# Side-chain swaps in a minibinder against YdfG

A binder at this site must cover a patch of aliphatic side chains and prolines while accommodating the lysines and arginines that border it. The largely helical patch belongs to the NADP-dependent 3-hydroxy acid dehydrogenase YdfG from Mycobacteriales, and a 66-residue minibinder meets it with four strands and an acidic loop. Every structure and every effect on binding described here is a computed prediction, not a measurement.

Target sequence: MSRADRIDLSTSVALVTGAAGGIGAAVSEELHRRGAAVVLVDLQQDRVDAVAQRLGTRRTLAIGADVTDLDAMKAAVAAAGNTFGKLNIAFANAGIASGAQAFTISSAPDGIFEKVLAVNLQGVWNTVRAALPDVLDTAGHVLLTSSTYAYVNGMVNAPYAASKAGVEAIGRALRAELAGYSATAGVLYPGWIATPIADIAFGGDPLATELVHRATPAPLRKPIQPVRVAHAVADGIVGRAPRIHVPKRWIPLSVLRGVVNPIADRALEGDPELQQRIRQIDRR

Starting binder: DETIFVVYLLYDPKKHTYKLYIPEFSDDGVEFYGDDDDDDDDKIIKSLLSDVSNPDYDVFVFIIKV

Folding the sequences together gives this model.
């Protein structure tokens, strides 16, 4: 059985959602540096325009669109086709954090679960549905941004964790369904990335920061820069990788989740100091 | 391309605590990862050897080739 051919970025057109955010902007820049035409999509037109201007006017197209609106995403894909003649790569990366402060399921603000799932899960579905016909036509690649939260305990971050587990499920299903075609799909699992979303858990909410630090094994605590994610994503797209873990040292936890998670969950349950901080978050 | 992770999971069933050591073996050698740049490899290795010998721990070892 031969592997599908590597993607040639220098002749590719890539659509990136969440392109104004840290990961999205860094990936857009790296794909563009490697010669791709990049369609940058984000909710706020002015923010995505700014990214496009930093990349330059050649081989860029900036589109304000809401990923929760399927027709808007279909229009964005059509604009890519009208401007560049095709679409090879769809990077469904748009997402939001659960909030500015951590919360328990009991203390969750009304509507936050629905809002997070709409962007992080429905938005990914809409992006894939809009782009897939074009990606099939070009034997391209679809990449979906999940998270280490697809397999790490989501305490005080449950809407985000639920959404990212759902994204993982979509990506794995899509790759299996595409096995009879030349197109492929993959899933990105970023760890702690130095971005505004990551700062909520590490620096923006002291109780949450302490709790997450205590729950995270030492080898995995250090955040990494978006540029390192961008390099791994570009390499993973070129190689049609089924999974991209950044940093790679998260791979063992992902692979061993069936064994590690019961142990880790029991450790959370039996940690009196951690439980005290959960009660503090629950009461605020 | 030829990376091997060896995962040491040290579980204390009395305290319900655990630790992980995840040495990474590649063509470029062995890397040990500590907390936020403060630990050197010798210190991490000594801690691992001490913990795997500690009778309070149930020790699980997994080998992951990627």
């Amino acid at each position: 059985m031969s592997r599908a051919d590597r993607i040639d970025l220098s002749t590719s057109v890539a659509l990136v959602t969440g392109a104004a955010g840290g990961i999205g902007a860094a990936v857009s820049e790296e794909l563009h540096r490697r010669g791709a035409a990049v369609v940058l999509v984000d909710l706020q037109q002015d923010r995505v325009d700014a990214v496009a201007q930093r990349l330059g006017t050649r081989r860029t197209l900036a589109i304000g669109a809401d990923v929760t609106d399927l027709d808007a995403m279909k229009a964005a894909v059509a604009a890519a086709g009208n401007t560049f003649g095709k679409l090879n790569i769809a990077f469904a990366n748009a997402g939001i954090a659960s909030g500015a402060q951590a919360f328990t399921i009991s203390s969750a603000p009304d509507g936050i679960f629905e809002k997070v799932l709409a962007v992080n899960l429905q938005g990914v579905w809409n992006t894939v549905r809009a782009a897939l016909p074009d990606v099939l036509d070009t034997a391209g690649h679809v990449l979906l941004t999940s998270s280490t939260y697809a397999y790490v305990n989501g305490m005080v971050n449950a809407p985000y964790a639920a959404s990212k587990a759902g994204v993982e499920a979509i990506g794995r299903a899509l790759r299996a369904e595409l096995a009879g075609y030349s197109a492929t799909a993959g899933v990105l699992y970023p760890g702690w990335i130095a971005t505004p979303i990551a700062d909520i858990a590490f620096g923006g909410d002291p109780l949450a920061t302490e709790l997450v630090h205590r729950a995270t094994p030492a080898p995995l605590r250090k955040p990494i820069q978006p540029v390192r994610v961008a390099h791994a994503v570009a390499d993973g797209i070129v190689g049609r990788a089924p999974r991209i873990h950044v940093p790679k040292r998260w791979i063992p936890l992902s692979v061993l989740r069936g064994v590690v998670n019961p142990i880790a969950d029991r450790a959370l349950e039996g940690d009196p100091e951690l439980q005290q901080r959960i009660r503090q978050i629950d009461r605020r | 391309d030829e990376t091997i992770f060896v995962v040491y999971l040290l579980y204390d069933p009395k305290k319900h605590t655990y630790k992980l050591y995840i040495p990474e073996f590649s063509d470029d050698g062995v890397e040990f990862y500590g907390d936020d740049d403060d630990d050197d490899d010798d210190k991490i290795i000594k801690s691992l050897l001490s913990d795997v010998s500690n009778p309070d721990y149930d020790v699980f070892v997994f080998i992951i080739k990627v």

Each step is made from, and compared with, the working design, meaning the best design so far. Residues numbered above 200 belong to the target, and all others named belong to the binder.

## Step 1: D37W

With D37W, the modelled interface deteriorates. Binder Asp37 sits in the acidic loop and forms a salt bridge with target Lys222. Tryptophan replaces that charge with a bulky ring, but the variant cannot be placed reliably on the target, so the cause remains uncertain. The starting design stays.

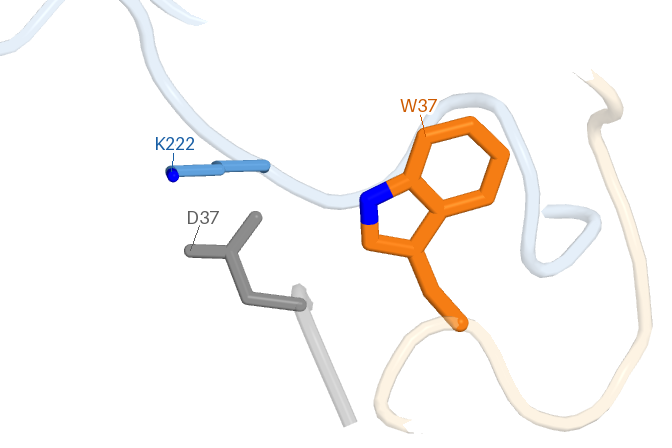
D37W near target Lys222, with the variant laid onto the earlier pose, the old side chain in gray, the new in orange and the target in blue. Dashes in these pictures mark polar contacts in a single prediction; the text follows the consensus of the predictions, so the two can differ.

## Step 2: Y11V

Y11V improves the modelled interface and is carried forward. On the first strand, valine touches target Ile263 as tyrosine does, while binder Phe5 loses contact with Ile251 and Leu9 with Ile263. A compact, strand-favoring side chain may suit this position, although the contacts alone do not explain the gain.

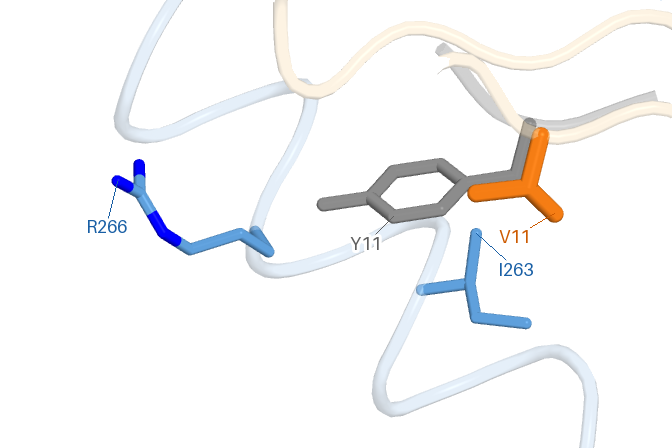
Y11V beside target Ile263 and Arg266.

## Step 3: V7A

The modelled interface deteriorates sharply with V7A. Binder Val7, also on the first strand, rests against target Pro252 and Leu256, whereas the alanine variant has no dependable bound arrangement. Removing two methyl groups plausibly leaves a gap over the hydrophobic patch or weakens the strand. Val7 is retained.

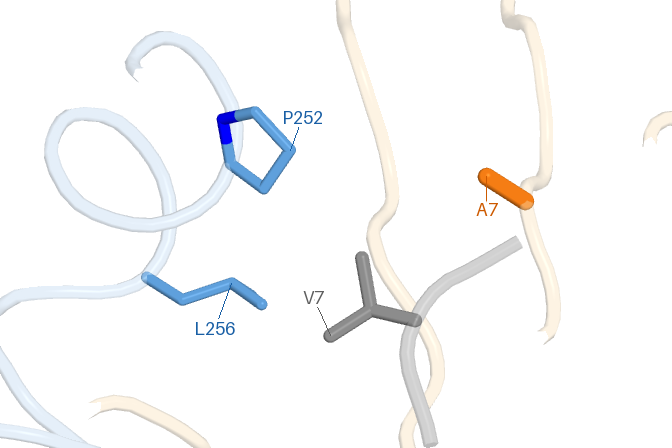
V7A superimposed on the earlier pose, with target Pro252 and Leu256.

## Step 4: Y8F + D37E + S50K

Under Y8F + D37E + S50K, the modelled interface improves, and all three swaps enter the working design. Positions 8, on the first strand, and 50, in the helix, make no lasting target contact before or after. Glu37 gives up the salt bridge to target Lys222, which binder Asp39 takes over. The benefit cannot be assigned to any one swap.

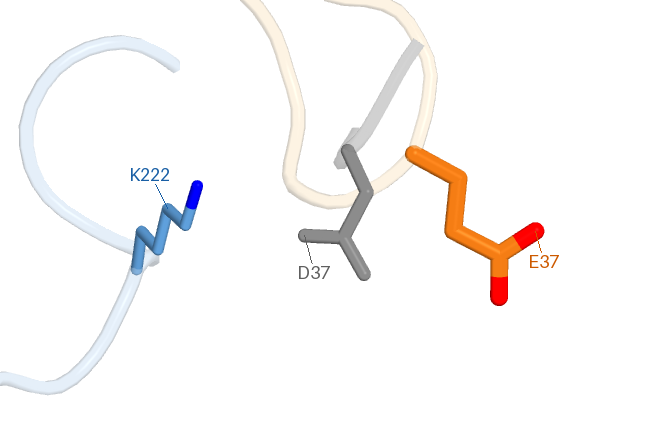
D37E near target Lys222.

## Step 5: Y18W + P23I + V66T

Y18W + P23I + V66T yields an improved modelled interface and is adopted. On the second strand, Trp18 keeps tyrosine's contacts with target Pro217, Ile263 and Ala264, leaves Ala267, and reaches Leu253 and Val260. Position 23 stays off the target, and the terminal Thr66 preserves valine's contact with Ile251.

Elsewhere, binder Glu37 meets target Arg221, while Val7 loses Leu256, Leu20 loses Leu253 and the Asp39 salt bridge lapses. Broader nonpolar coverage by the indole is a reasonable explanation, though this step does not isolate it.

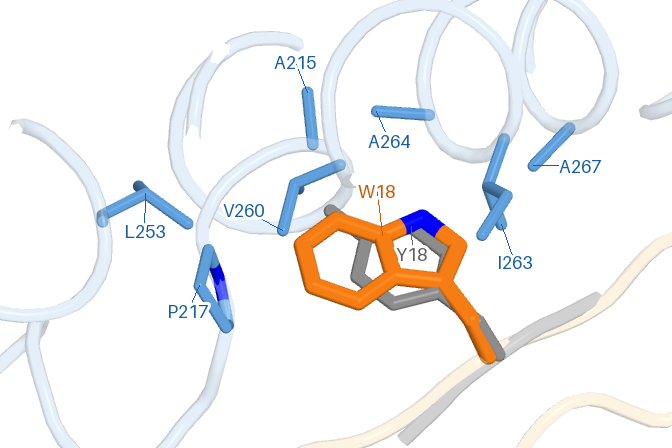
Y18W among target Ala215, Pro217, Leu253, Val260, Ile263, Ala264 and Ala267.

## Step 6: H16Y + E37K

H16Y + E37K leaves the modelled interface essentially unchanged and is not adopted. On the second strand, His16 lies against target Arg266 and hydrogen-bonds to it, but tyrosine keeps only the packing. Lys37 loses glutamate's contact with target Arg221, which pairs with binder Asp36 instead. These losses and gains may offset one another.

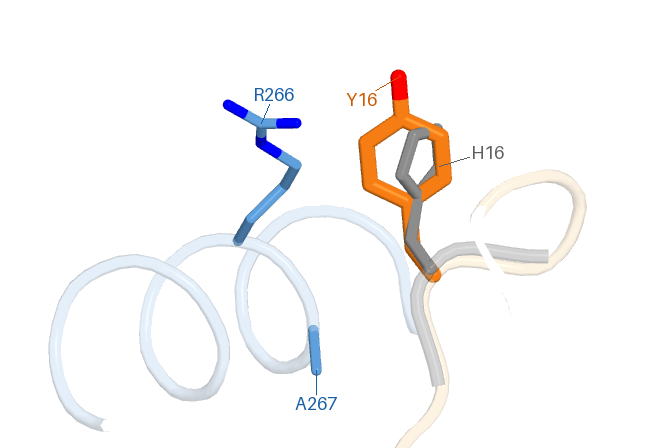
H16Y beside target Arg266 and Ala267.

## Step 7: D41T + D58N

The modelled interface improves with D41T + D58N, and both swaps are kept. Neither position 41, in the helix, nor 58, on the fourth strand, steadily touches the target in either form. Binder Asp39 regains its salt bridge to target Lys222, and Glu37 leaves Arg221. Removing negative charge from a very acidic binder may let the loop settle differently, but any such effect is indirect.

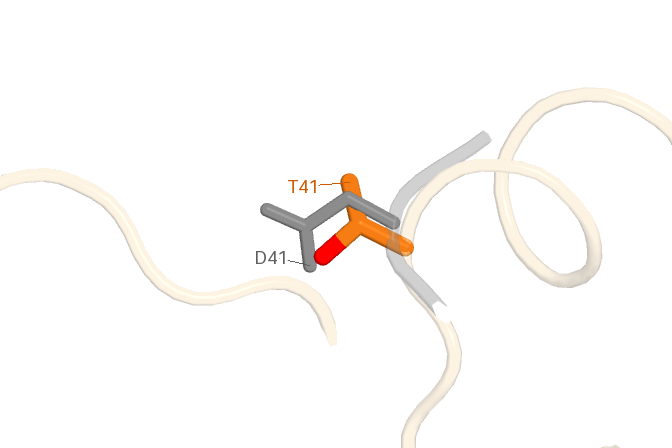
D41T, with no target residue near enough to draw.

## Step 8: V11E + E31Q + T41D

V11E + E31Q + T41D causes a large deterioration of the modelled interface and is discarded. Glu11 still touches target Ile263 and adds a salt bridge to Arg266, but binder His16 loses its hold on that arginine and Ile22 leaves Pro252. New packing by binder Leu9 and Leu20 does not compensate.

Positions 31, on the third strand, and 41 remain off the target. A carboxylate beside nonpolar Ile263 may be costly, although the other swaps, including the return to Asp41, could contribute.

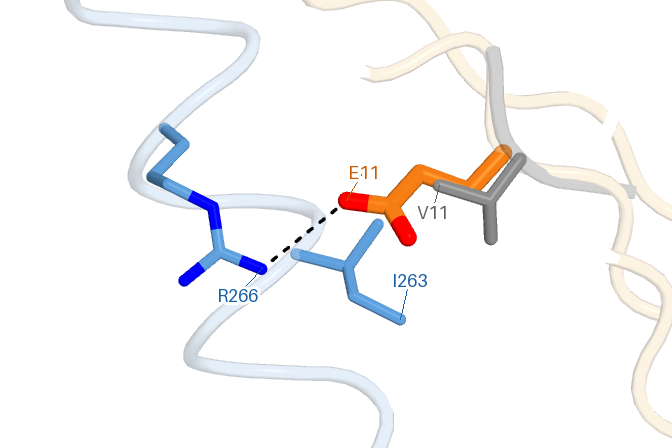
V11E beside target Ile263 and Arg266.

## Step 9: E37R + F62H

After E37R + F62H, the modelled interface deteriorates, so neither swap is kept. Arg37 loses the backbone hydrogen bond that links Glu37 to target Lys222, while binder Asp36 gains contacts with Ala218 and Arg221. On the fourth strand, His62 touches target Leu256 as phenylalanine does. The more polar ring probably suits leucine less well, but its effect cannot be separated from the loop swap.

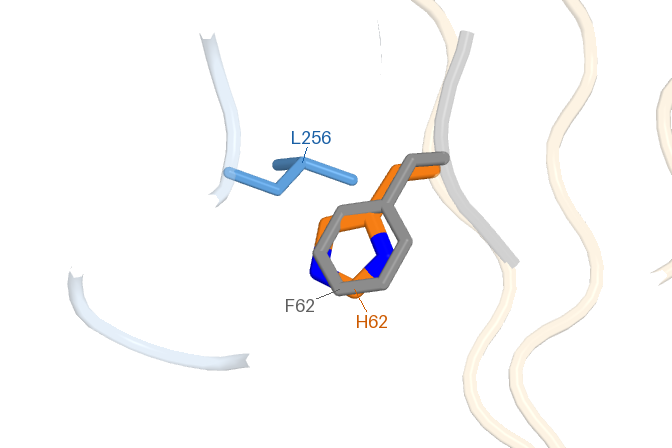
F62H against target Leu256.

## Step 10: F5Y + E37D + T66R

With F5Y + E37D + T66R, the modelled interface deteriorates severely, and the working design stands. On the first strand, Phe5 spans target Lys248, Arg249, Ile251 and Pro252. Tyrosine hydrogen-bonds to the Lys248 backbone but packs only against Ile251 and Pro252. Asp37 merely grazes Lys222, and Arg66, though still on Ile251, brings a positive charge close to target Arg243. Repulsion and reduced packing are both plausible causes.

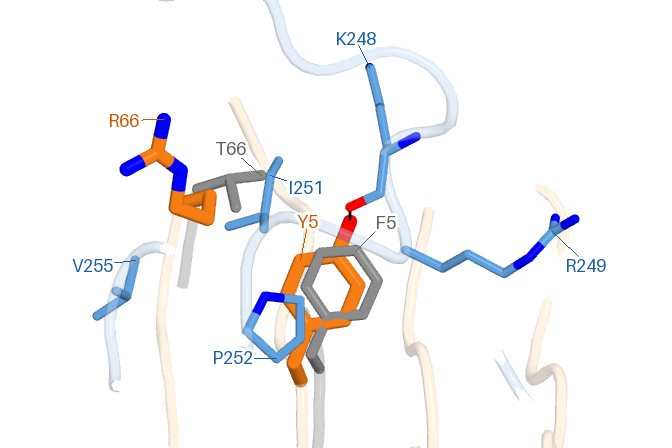
F5Y + T66R with target Lys248, Arg249, Ile251, Pro252 and Val255.

## Step 11: F5M

F5M makes the modelled interface deteriorate and is set aside. Methionine retains phenylalanine's contacts with target Lys248 and Pro252 but not those with Arg249 and Ile251. Binder Leu20 and Ile22 also slip off Pro219 and Pro252, respectively. This single swap suggests that a flexible nonpolar chain cannot replace the broad face of the ring.

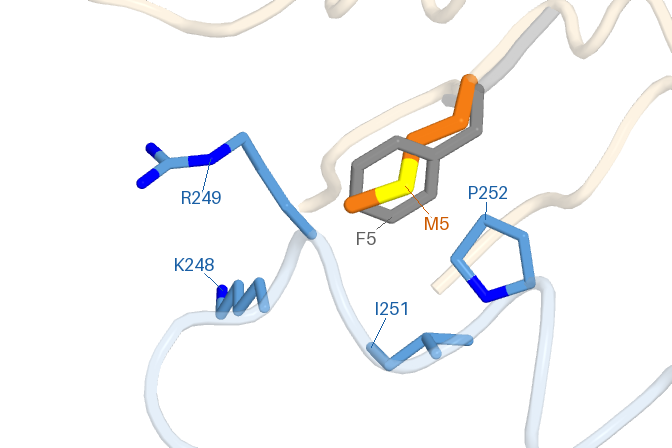
F5M with target Lys248, Arg249, Ile251 and Pro252.

## Step 12: Y33E + D38E + I64N

Y33E + D38E + I64N brings a steep deterioration of the modelled interface and is dropped. In the working design, third-strand Tyr33 lies against target Pro219 and Arg249, loop residue Asp38 brushes Lys222, and fourth-strand Ile64 covers Pro252, Val255 and Leu256. The variant's placement is too uncertain to assign contacts. Making two packing residues strongly polar is the likely cost, with each swap's share unknown.

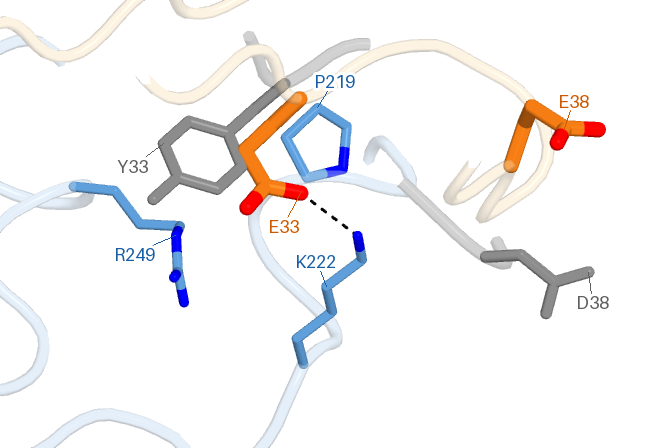
Y33E + D38E overlaid on the earlier pose, with target Pro219, Lys222 and Arg249.

## Step 13: W18M

The modelled interface deteriorates greatly with W18M, so Trp18 stays. Methionine reaches target Ile263 and Ala264 but not Pro217, Leu253 or Val260. Binder Ile22 loses Pro252, while Leu20 gains Leu253 and Glu37 gains Arg221. Made alone, this swap supports the inference that a large aromatic is needed to span this part of the patch.

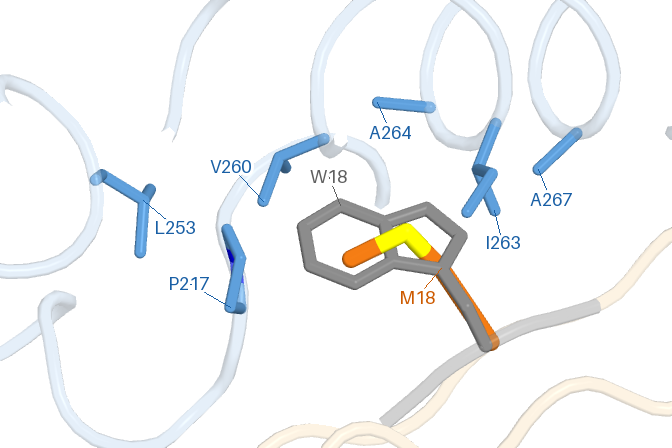
W18M among target Pro217, Leu253, Val260, Ile263, Ala264 and Ala267.

## Step 14: T3E

With T3E, the modelled interface holds about level, and the swap is not retained. Thr3, in the N-terminal loop, only skims target Lys248, whereas glutamate packs against it and forms a salt bridge. Binder Asp39 also pairs with Arg249 and Val7 regains Leu256, but Phe5 loses Arg249 and Leu20 loses Pro219. Peripheral ion pairs may add little because water competes for them.

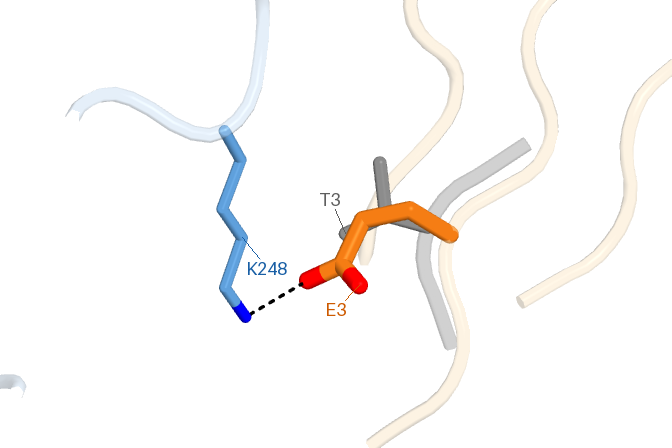
T3E beside target Lys248.

## Step 15: F5L

F5L leads the modelled interface to deteriorate, and Phe5 remains. Of the ring's target partners, leucine keeps only Pro252. Binder Thr3 gains Lys248 and Ile22 shifts from Pro252 to Arg249, while Ile64 loses Val255 and Glu37 its backbone hydrogen bond to Lys222. As with methionine, hydrophobicity without a flat ring appears insufficient.

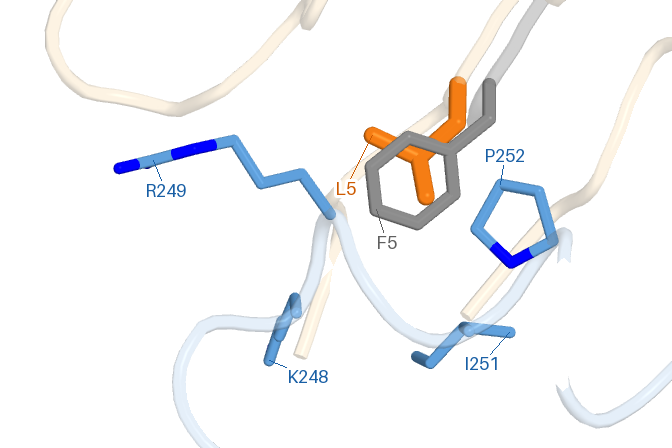
F5L with target Lys248, Arg249, Ile251 and Pro252.

## Step 16: F5D + D35I

Under F5D + D35I, the modelled interface deteriorates heavily, and both swaps are rejected. Asp5 loses the ring's packing and scarcely reaches target Pro252, while loop position 35 only grazes Ala218 in either form. Binder Leu20 and Ile22 both leave Pro219, and Ile22 also leaves Pro252. The other results at position 5 point to the small, charged aspartate as the main cause, although D35I is not tested alone.

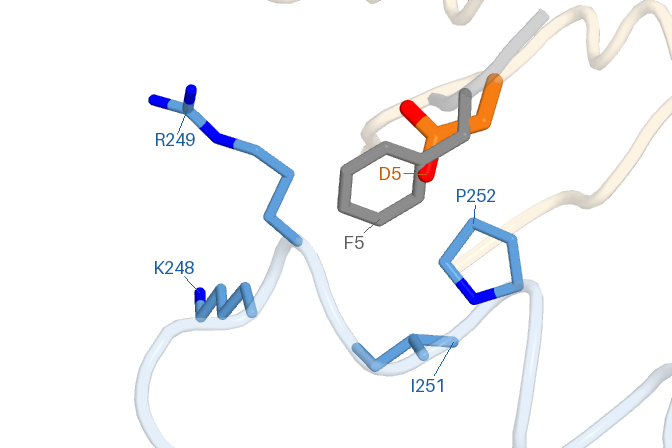
F5D with target Lys248, Arg249, Ile251 and Pro252.

## The resulting design and the target's preferences

The best design overall is the one from step 7, whose modelled interface is confidently predicted and greatly improved over the start. It carries Y8F + Y11V + Y18W + P23I + D37E + D41T + S50K + D58N + V66T.

Final binder: DETIFVVFLLVDPKKHTWKLYIIEFSDDGVEFYGDDEDDDTDKIIKSLLKDVSNPDYNVFVFIIKT

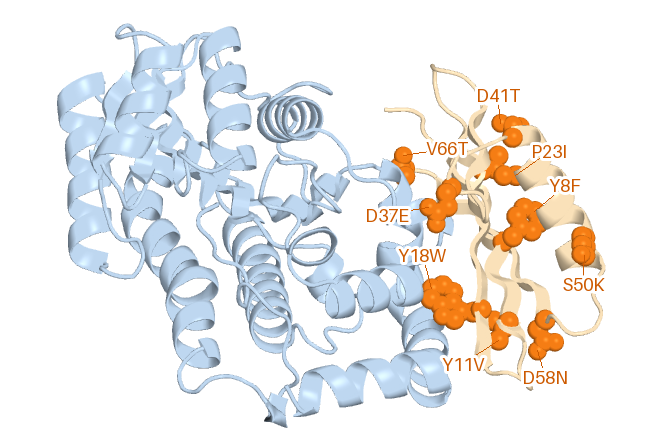
The final complex, with the target in pale blue, the binder in pale orange and side chains that differ from the start as orange spheres.

The predictions favor a nonpolar strand surface anchored by two aromatics. Binder position 5 does best as phenylalanine, lying across target Lys248, Arg249, Ile251 and Pro252. Position 18 does best as tryptophan, reaching from Pro217 to Ile263 and Ala264. Valine is preferred to alanine at 7 and to tyrosine at 11. Binder Leu20, Ile22, Tyr33, Phe62 and Ile64 complete the packing surface, though none is tested by itself.

At the margins, the favored design pairs binder His16 with target Arg266, directs Glu37 and Asp39 toward Lys222, and sets a small, neutral Thr66 on Ile251. Additional salt bridges bring no dependable predicted gain. The predictions argue against shrinking Val7 or replacing either aromatic anchor with a flexible chain. Less certainly, since these swaps come in groups, they disfavor polar or charged replacements at 5, 11, 33, 62 and 64, and a positive charge near target Arg243.